# Reading an antibody interface on ZapA

The surface we are looking at is almost entirely helical, with acidic and basic side chains interspersed among aromatic ones. It belongs to the bacterial cell division protein ZapA, and our binder is an antibody Fv.

Here is the target: MSIMQKPIEVTILGQKFVIKSDSDESYVREVAAFVDQKMNDVLQKTKSVSNLNVAILSAMNIADEYFSYKKKKDQSVQAVEKKIGEMIELVDLHL

And here is the starting binder: VH: QVQLVQSGAEVKKPGASVKVSCKASGYAFNFYLIHWVRQAPGQRLEWMGDIFPHDGDTGYNQKFKGRVTITRDTSASTAYMELSSLRSEDTAVYYCAREFSGAYVSWGQGTLVTVSS VL: DIVMTQSPLSLPVTPGEPASISCRSRQSLLSWLGIARLAWYLQKPGQSPQLLIYKGSDRASGVPDRFSGSGSGTDFTLKISRVEAEDVGVYYCFQSLYLPDTFGGGTKLEIK

Co-folded model of the target and the binder:
Amino acid sequence: MSIMQKPIEVTILGQKFVIKSDSDESYVREVAAFVDQKMNDVLQKTKSVSNLNVAILSAMNIADEYFSYKKKKDQSVQAVEKKIGEMIELVDLHL
Amino acid sequence: QVQLVQSGAEVKKPGASVKVSCKASGYAFNFYLIHWVRQAPGQRLEWMGDIFPHDGDTGYNQKFKGRVTITRDTSASTAYMELSSLRSEDTAVYYCAREFSGAYVSWGQGTLVTVSS
Amino acid sequence: DIVMTQSPLSLPVTPGEPASISCRSRQSLLSWLGIARLAWYLQKPGQSPQLLIYKGSDRASGVPDRFSGSGSGTDFTLKISRVEAEDVGVYYCFQSLYLPDTFGGGTKLEIK
């Protein structure tokens, strides 16, 4: 069985790219729009005009946001577990 | 242009529930966190929780644990916040907001929820 | 919860003069890459908050250049170089590095 990948045209930093994917077209376009917004934010804040530098900085920012989000979620879970444990311990002392 | 349009003001009695909607347009709804923030009269802004619309993953402020449920409908580009077991202290303006790069860059107009006996 | 301490609480200013608002936390608000997860909002009377500064010093789109943000990992400052009448409202600092996301207590800027 062959799986056909559809060519999907997206625009990033004002440039057109063709992405071949068997994913849903709307998903690919939404990811591209997200990346485009990140790159335009970097472009406006950097003194460099190099598209390569913009791409590298954007990748670093995306990675930083990903790891920050993971760390944030882990700390929230740990805080809840600690609070529940303290409440259980308090109940045991009064039984 | 990015817009977050919230449902209208609500008047509720203590013990009831309220569900506020937030319809998004002008951006890729699935890939930006939507946050819910409230502001009681004369008080600071208070974060309630968030949702990542793509997978529906939520985070909640423990202050509201058990009373807040955040959901979304991706086909309608709409997020919802439901607050149950309402108390008079829950009288506030409730906002939805879209996150970009760790900040809330777009805000809904706010929904006044009044809880009175 | 990360406490965001603002000062002053009230800031009466003569139009045309500068204003400065401080925000402090006990914990660093820098990500592992050194990016501040610190923002400033203005809430004008009767309106939703609006973003002024994110990442500690980056101006949001459409925000005049008289607004600037600076700071270290625990000590941040919002400056308005020349206050205008339209700047009246409550200013909030905000952190998003740790759950729950938290806001400062606010600084009410008023015209003298």
């Amino acid at each position: 069985m062959s799986i056909m990948q559809k060519p999907i045209e997206v625009t990033i930093l004002g440039q057109k790219f063709v992405i071949k994917s068997d994913s849903d077209e709307s998903y690919v376009r939404e990811v591209a729009a997200f990346v485009d917004q990140k790159m335009n934010d970097v472009l406006q804040k950097t003194k460099s005009v190099s598209n390569l530098n913009v791409a590298i900085l954007s990748a670093m920012n995306i990675a930083d946001e990903y790891f920050s989000y993971k760390k944030k979620k882990d700390q929230s879970v740990q805080a809840v577990e600690k609070k529940i444990g303290e409440m259980i311990e308090l109940v045991d002392l009064h039984l | 242009q990015v817009q977050l349009v919230q449902s209208g003001a609500e008047v509720k009695k203590p013990g009831a529930s309220v569900k506020v909607s937030c319809k998004a347009s002008g951006y890729a709804f699935n890939f930006y966190l939507i946050h819910w923030v409230r502001q009681a009269p004369g008080q600071r802004l208070e974060w309630m929780g968030d949702i990542f619309p793509h997978d529906g993953d939520t985070g909640y402020n423990q202050k509201f644990k058990g009373r807040v449920t955040i959901t979304r409908d991706t086909s309608a580009s709409t997020a919802y916040m439901e607050l149950s077991s309402l108390r008079s202290e829950d009288t506030a303006v409730y906002y939805c907001a879209r996150e970009f790069s760790g900040a809330y860059v777009s805000w809904g107009q706010g929904t006044l929820v009044t809880v009175s006996s | 919860d990360i406490v965001m301490t603002q000062s002053p609480l009230s800031l009466p200013v003569t139009p045309g003069e500068p204003a400065s608002i401080s925000c402090r936390s006990r914990q660093s608000l820098l990500s592992w890459l050194g990016i501040a997860r610190l923002a400033w909002y203005l809430q004008k009377p009767g309106q939703s908050p609006q973003l002024l500064i994110y990442k500690g010093s980056d101006r949001a789109s459409g925000v005049p250049d008289r607004f600037s943000g600076s700071g270290s990992g625990t000590d941040f400052t919002l400056k308005i170089s020349r206050v205008e009448a339209e700047d009246v409202g409550v200013y909030y600092c905000f952190q998003s590095l740790y759950l729950p996301d938290t806001f400062g207590g606010g600084t009410k800027l008023e015209i003298k």

Every structure and binding outcome here comes from a prediction model, not from measurement. Numbering runs sequentially along each chain. Binder residues are marked VH or VL, and unmarked residues are ZapA's. At each step we edit the best design so far, the parent, and compare the two.

## 1. VL K55T and VL D58W

Checked in silico, VL K55T with D58W looks like a large downgrade. In the parent's CDR-L2, VL Lys55 grazes Asp41 and Asn61, while VL Asp58 rests against Lys45. The variant has no reliable placement on ZapA. Trading an acid beside a lysine for a bulky ring may hurt, but we cannot separate the edits.

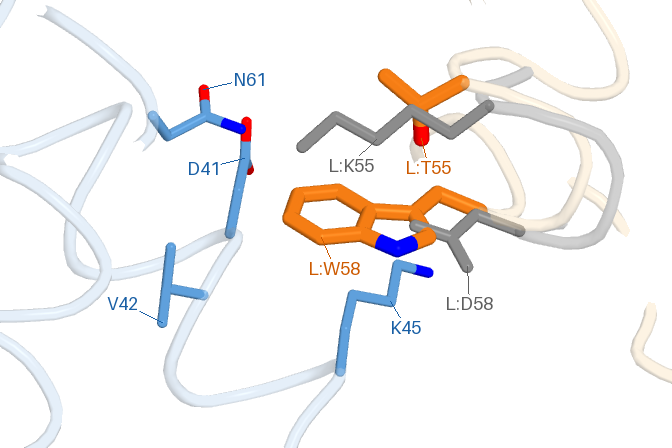
VL K55T and D58W near Asp41, Lys45 and Asn61, with old side chains gray, new ones orange and target residues blue. Here and below, any dashes link polar atoms that lie close in one sampled model; only those that persist from model to model count as bonds in the text.

## 2. VH F31Y

Carrying VH F31Y, the binder is predicted to interact far more weakly than the parent. VH Phe31, in CDR-H1, nestles against Tyr27, Glu30 and Val31. Add one hydroxyl and the model no longer settles on a pose, which suggests a snug site with little tolerance for a polar tip.

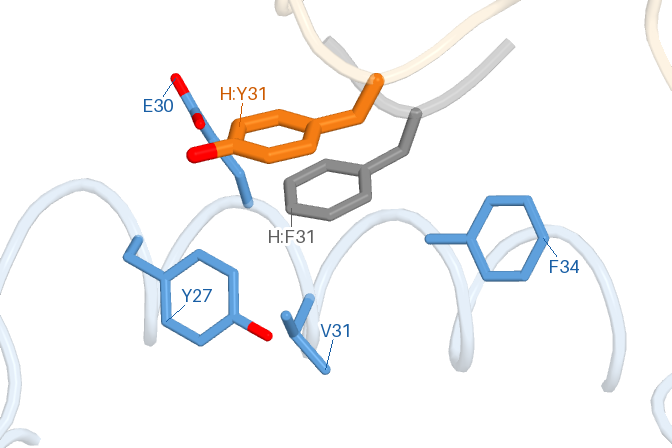
VH F31Y with Tyr27, Glu30, Val31 and Phe34.

## 3. VH N30R and VH S101N

Together, VH N30R and S101N enhance predicted affinity, and we carry both forward. VH Asn30 hydrogen-bonds only to Glu30. The longer, positive arginine forms salt bridges with Asp24 and Glu30, hydrogen-bonds to Ser26 and lies against Tyr27. In CDR-H3, VH Asn101 keeps the serine's hydrogen bond to Lys38 and exchanges Glu65 for Asp41. Charge matching is an attractive explanation, though either edit could contribute.

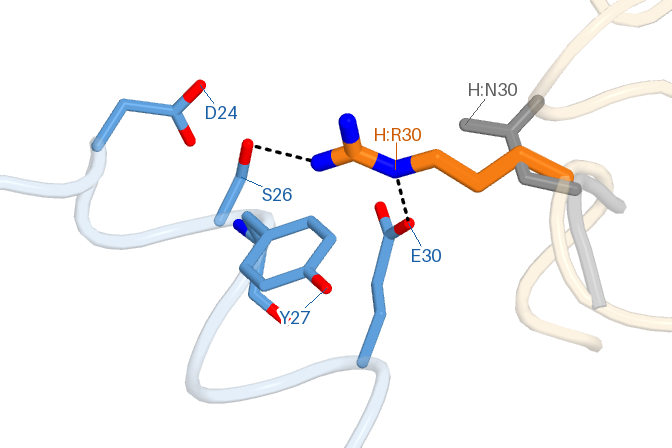
VH N30R with Asp24, Ser26, Tyr27 and Glu30.

## 4. VH A28Y

The model places VH A28Y above the parent, so it stays. The small CDR-H1 alanine touches only Glu30, whereas tyrosine also reaches Ala33. The ring probably helps by covering more of the helix.

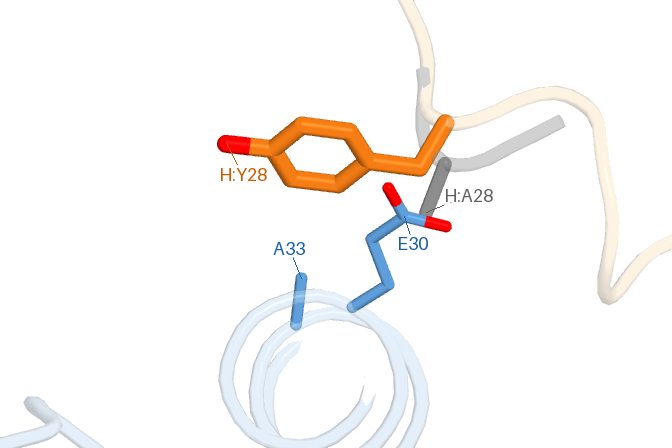
VH A28Y with Glu30 and Ala33.

## 5. VL L33E and VL D58R

The VL L33E and D58R variant is one to drop, with much worse predicted binding. VL Leu33, in CDR-L1, sits against Met60 and Asp64, and its backbone hydrogen-bonds to Asp64. The edits would put an acid beside Asp64 and a base beside Lys45. Repulsion is plausible at both sites, but there is no trustworthy pose to inspect.

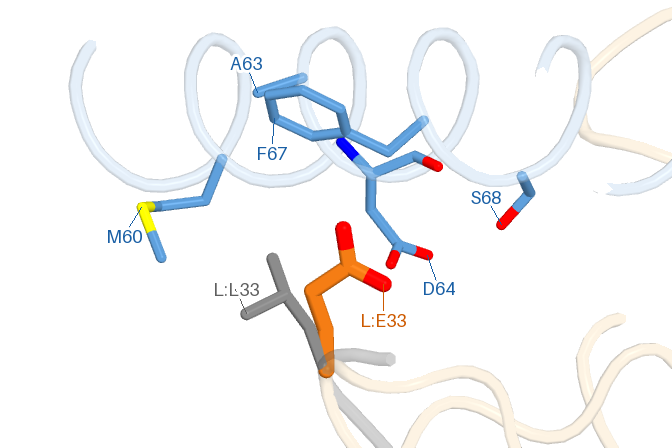
VL L33E laid onto the parent's pose, with Met60, Asp64 and Phe67.

## 6. VL L97Y

The computed affinity of VL L97Y comes out about even with the parent's. In CDR-L3, leucine brushes Ser68 and Lys72. Tyrosine instead leans on Lys71, and VL Arg37 gains a hydrogen bond to Ser68. New contacts do not always pay, and we keep the leucine.

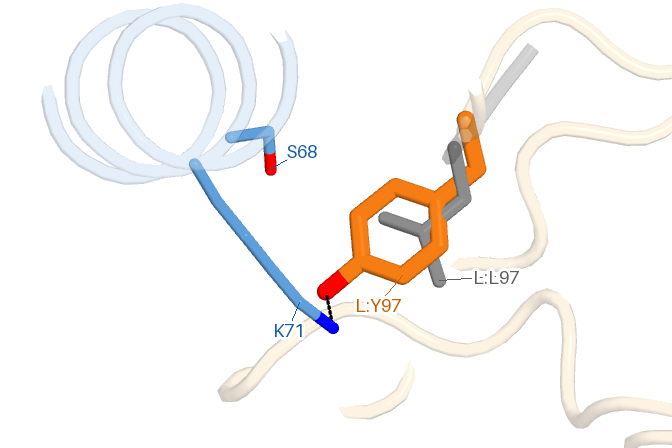
VL L97Y with Ser68 and Lys71.

## 7. VH R30V and VH R98N

Checked computationally, VH R30V with R98N looks like a severe downgrade. No dependable pose emerges. Valine has neither the reach nor the charge for VH Arg30's salt bridges, while VH Arg98, at the base of CDR-H3, only skims Gln37 in the parent. That makes VH R30V the likelier cause.

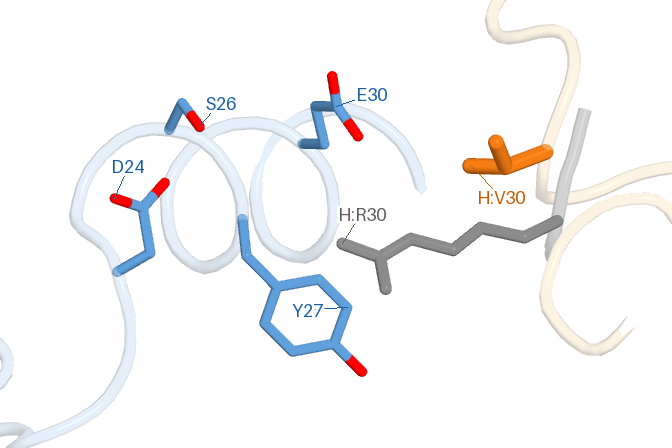
VH R30V with Asp24, Ser26, Tyr27 and Glu30.

## 8. VH R98E

With VH R98E, the modelled interaction roughly matches the parent's, and we leave the edit behind. Glutamate makes no consistent contact with ZapA, and VL Leu99 loses touch with Ser76. Tolerating a charge reversal suggests that this position contributes little, which supports our reading of step 7.

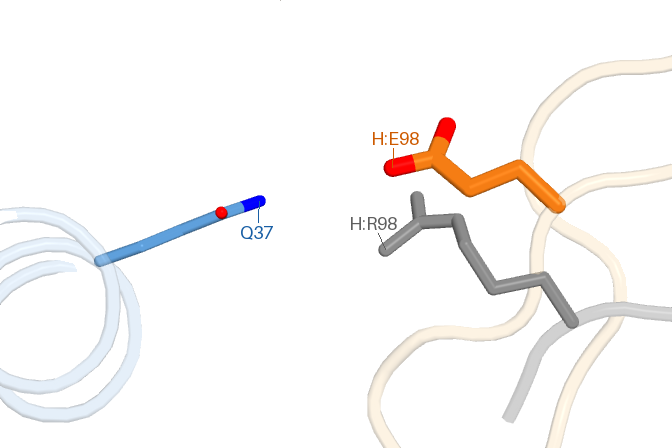
VH R98E with Gln37.

## 9. VL Y54F and VL D101F

The VL Y54F and D101F substitutions reduce predicted affinity. Framework VL Tyr54 loses the hydroxyl that bonds to Asp41, although its ring still meets Lys45. In CDR-L3, VL Asp101's salt bridge to Lys72 becomes simple packing. VH Asp50 picks up that lysine, but VL Arg37 loses its bridge to Asp64 and two backbone hydrogen bonds disappear. The polar losses seem to outweigh the gains.

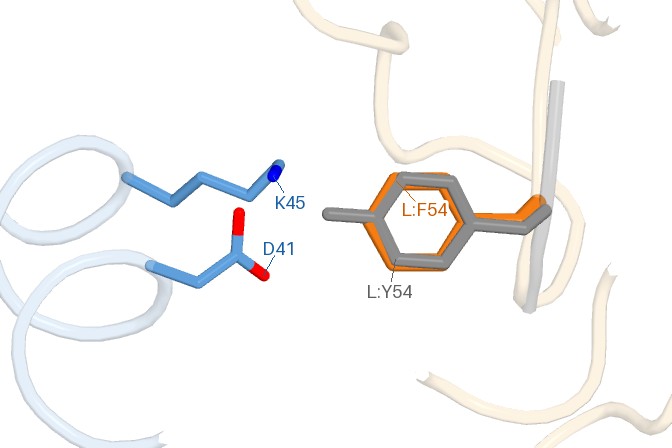
VL Y54F with Asp41 and Lys45.

## 10. VH F100Q

The prediction puts VH F100Q far below the parent. This CDR-H3 ring lies across Phe34, Gln37 and Lys38. Glutamine offers hydrogen bonds to Gln37 and Asp41 instead, and farther away VH Arg30 lets go of Asp24 and Ser26. Those new bonds apparently cannot replace a broad nonpolar face.

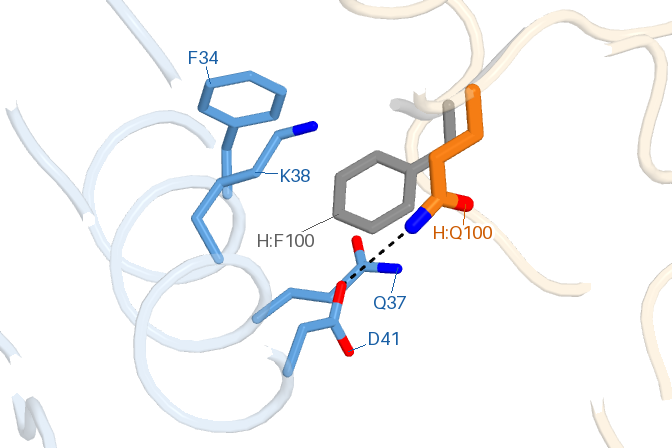
VH F100Q with Phe34, Gln37, Lys38 and Asp41.

## 11. VH R30E and VL D58N

We set aside the VH R30E and VL D58N variant, which is expected to bind far worse. Its pose is uncertain, so we reason from the parent. Glutamate would face the acidic Asp24 and Glu30, and asparagine removes the negative charge beside Lys45. Either could be costly.

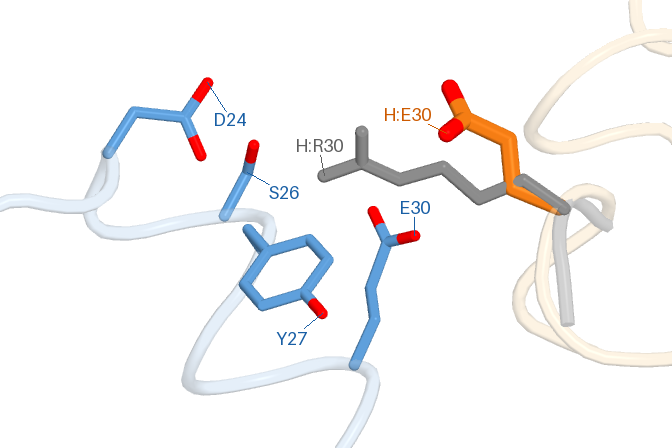
VH R30E laid onto the parent's pose, with Asp24, Ser26, Tyr27 and Glu30.

## 12. VH R30Y and VL K55R

The predicted affinity of VH R30Y with VL K55R comes out well behind the parent's. Tyrosine only grazes Glu30, giving up the arginine's network, and VH His54 loses contact with Tyr27. VL Arg55 gains salt bridges to Asp41 and Glu65 but sits close to the positive Lys38. Again, we lose ground when VH Arg30 goes, though it never changes alone.

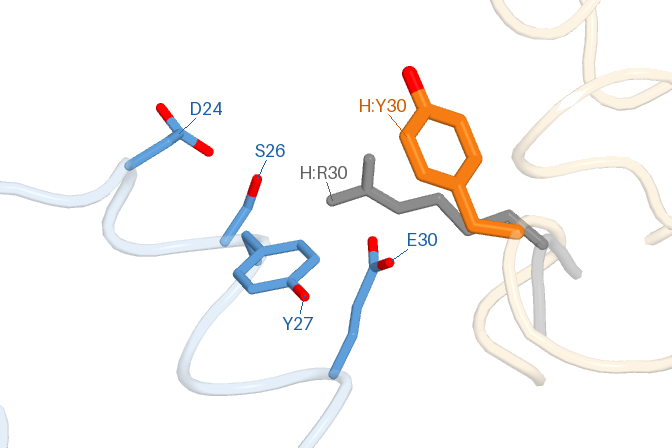
VH R30Y with Asp24, Ser26, Tyr27 and Glu30.

## 13. VH F31I and VL R59H

In silico, VH F31I with VL R59H looks like a downgrade. Isoleucine touches Glu30 and Phe34 but abandons Tyr27 and Val31. In CDR-L2, histidine preserves VL Arg59's hydrogen bond to Lys45, which uses the backbone. Suspicion therefore falls on the missing ring, although CDR-L3 also loses contact with Gln75 and Ser76.

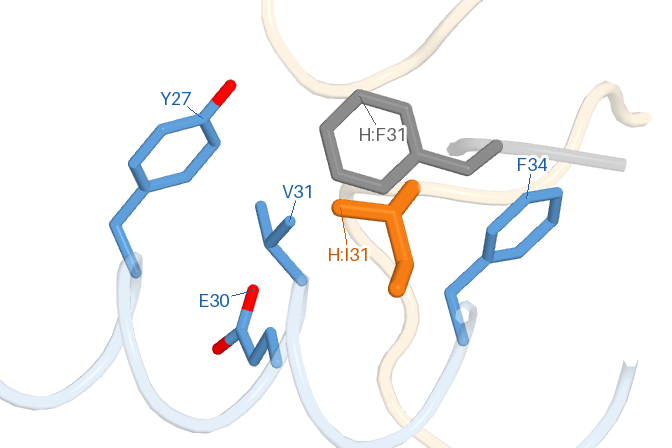
VH F31I with Tyr27, Glu30, Val31 and Phe34.

## 14. VH F100S and VL D58L

Carrying VH F100S and VL D58L, the binder forms a weaker predicted interaction than the parent. Serine scarcely reaches the helix that the ring covered, and leucine only brushes Lys45. VL Tyr54's hydrogen bond to Asp41 goes too. This fits step 10, although here two edits may share the cost.

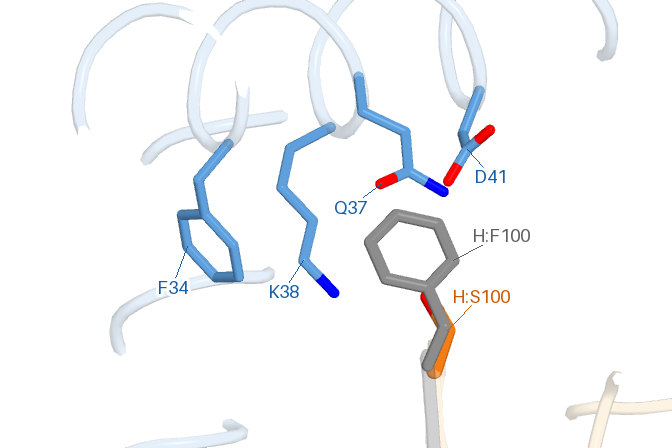
VH F100S with Phe34, Gln37, Lys38 and Asp41.

## 15. VH Y27S and VH L33F

The VH Y27S and L33F substitutions raise predicted affinity, and we keep both. In CDR-H1, neither VH Tyr27 nor its serine replacement makes lasting contact with ZapA. VH Leu33 only just reaches Tyr69, whereas phenylalanine settles against it. Aromatic packing is the likelier source of the gain, which comes despite VL Arg37 losing its bridge to Asp64. An indirect effect of the serine remains possible.

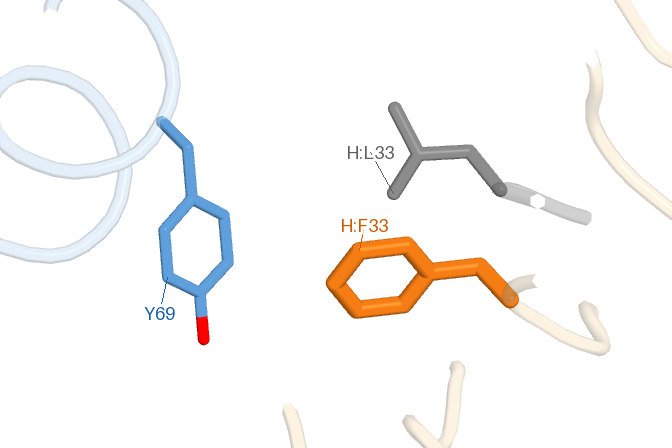
VH L33F with Tyr69.

## 16. VH F29V

The model ranks VH F29V below the parent. Both side chains make only glancing contact with Glu30, so the contacts do not explain the loss. Perhaps the phenylalanine supports CDR-H1 from within.

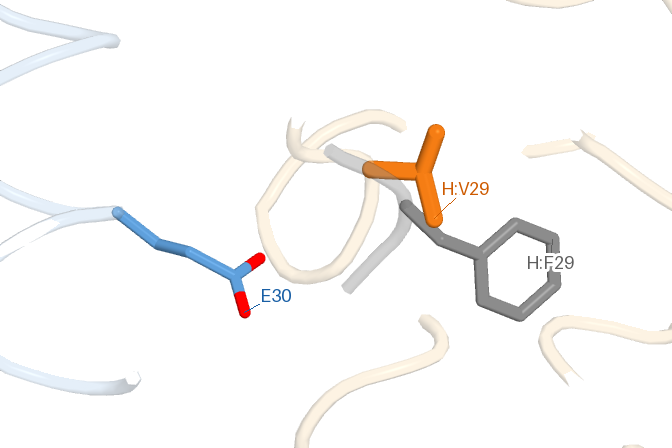
VH F29V with Glu30.

## What ZapA asks of a binder

Our best design comes from step 15 and carries VH Y27S, A28Y, N30R, L33F and S101N. It has a confidently modelled interface and is predicted to bind far better than the starting Fv.

Here is its sequence: VH: QVQLVQSGAEVKKPGASVKVSCKASGSYFRFYFIHWVRQAPGQRLEWMGDIFPHDGDTGYNQKFKGRVTITRDTSASTAYMELSSLRSEDTAVYYCAREFNGAYVSWGQGTLVTVSS VL: DIVMTQSPLSLPVTPGEPASISCRSRQSLLSWLGIARLAWYLQKPGQSPQLLIYKGSDRASGVPDRFSGSGSGTDFTLKISRVEAEDVGVYYCFQSLYLPDTFGGGTKLEIK

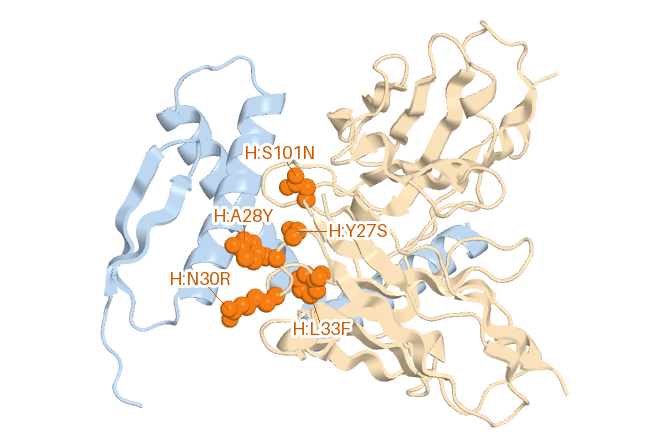
The final complex, with ZapA pale blue, the binder pale orange and side chains that differ from the start as orange spheres.

The predictions favor aromatic rings against the helices: VH Phe31 on Tyr27 and Val31, VH Phe100 across Phe34, Gln37 and Lys38, VH Tyr28 over Glu30 and Ala33, and probably VH Phe33 on Tyr69.

They also favor matched polar partners, though this evidence comes from paired edits. VH Arg30 meets Glu30, VL Asp58 lies by Lys45, and VL Asp101 bridges to Lys72. VH Asn101 and VL Tyr54 hydrogen-bond to Asp41, while VL Leu33 supplies a nonpolar side chain beside Met60.

They argue against adding a hydroxyl to VH Phe31, replacing VH Phe100 with a polar residue, shrinking VH Phe29 and, more tentatively, putting like charges face to face.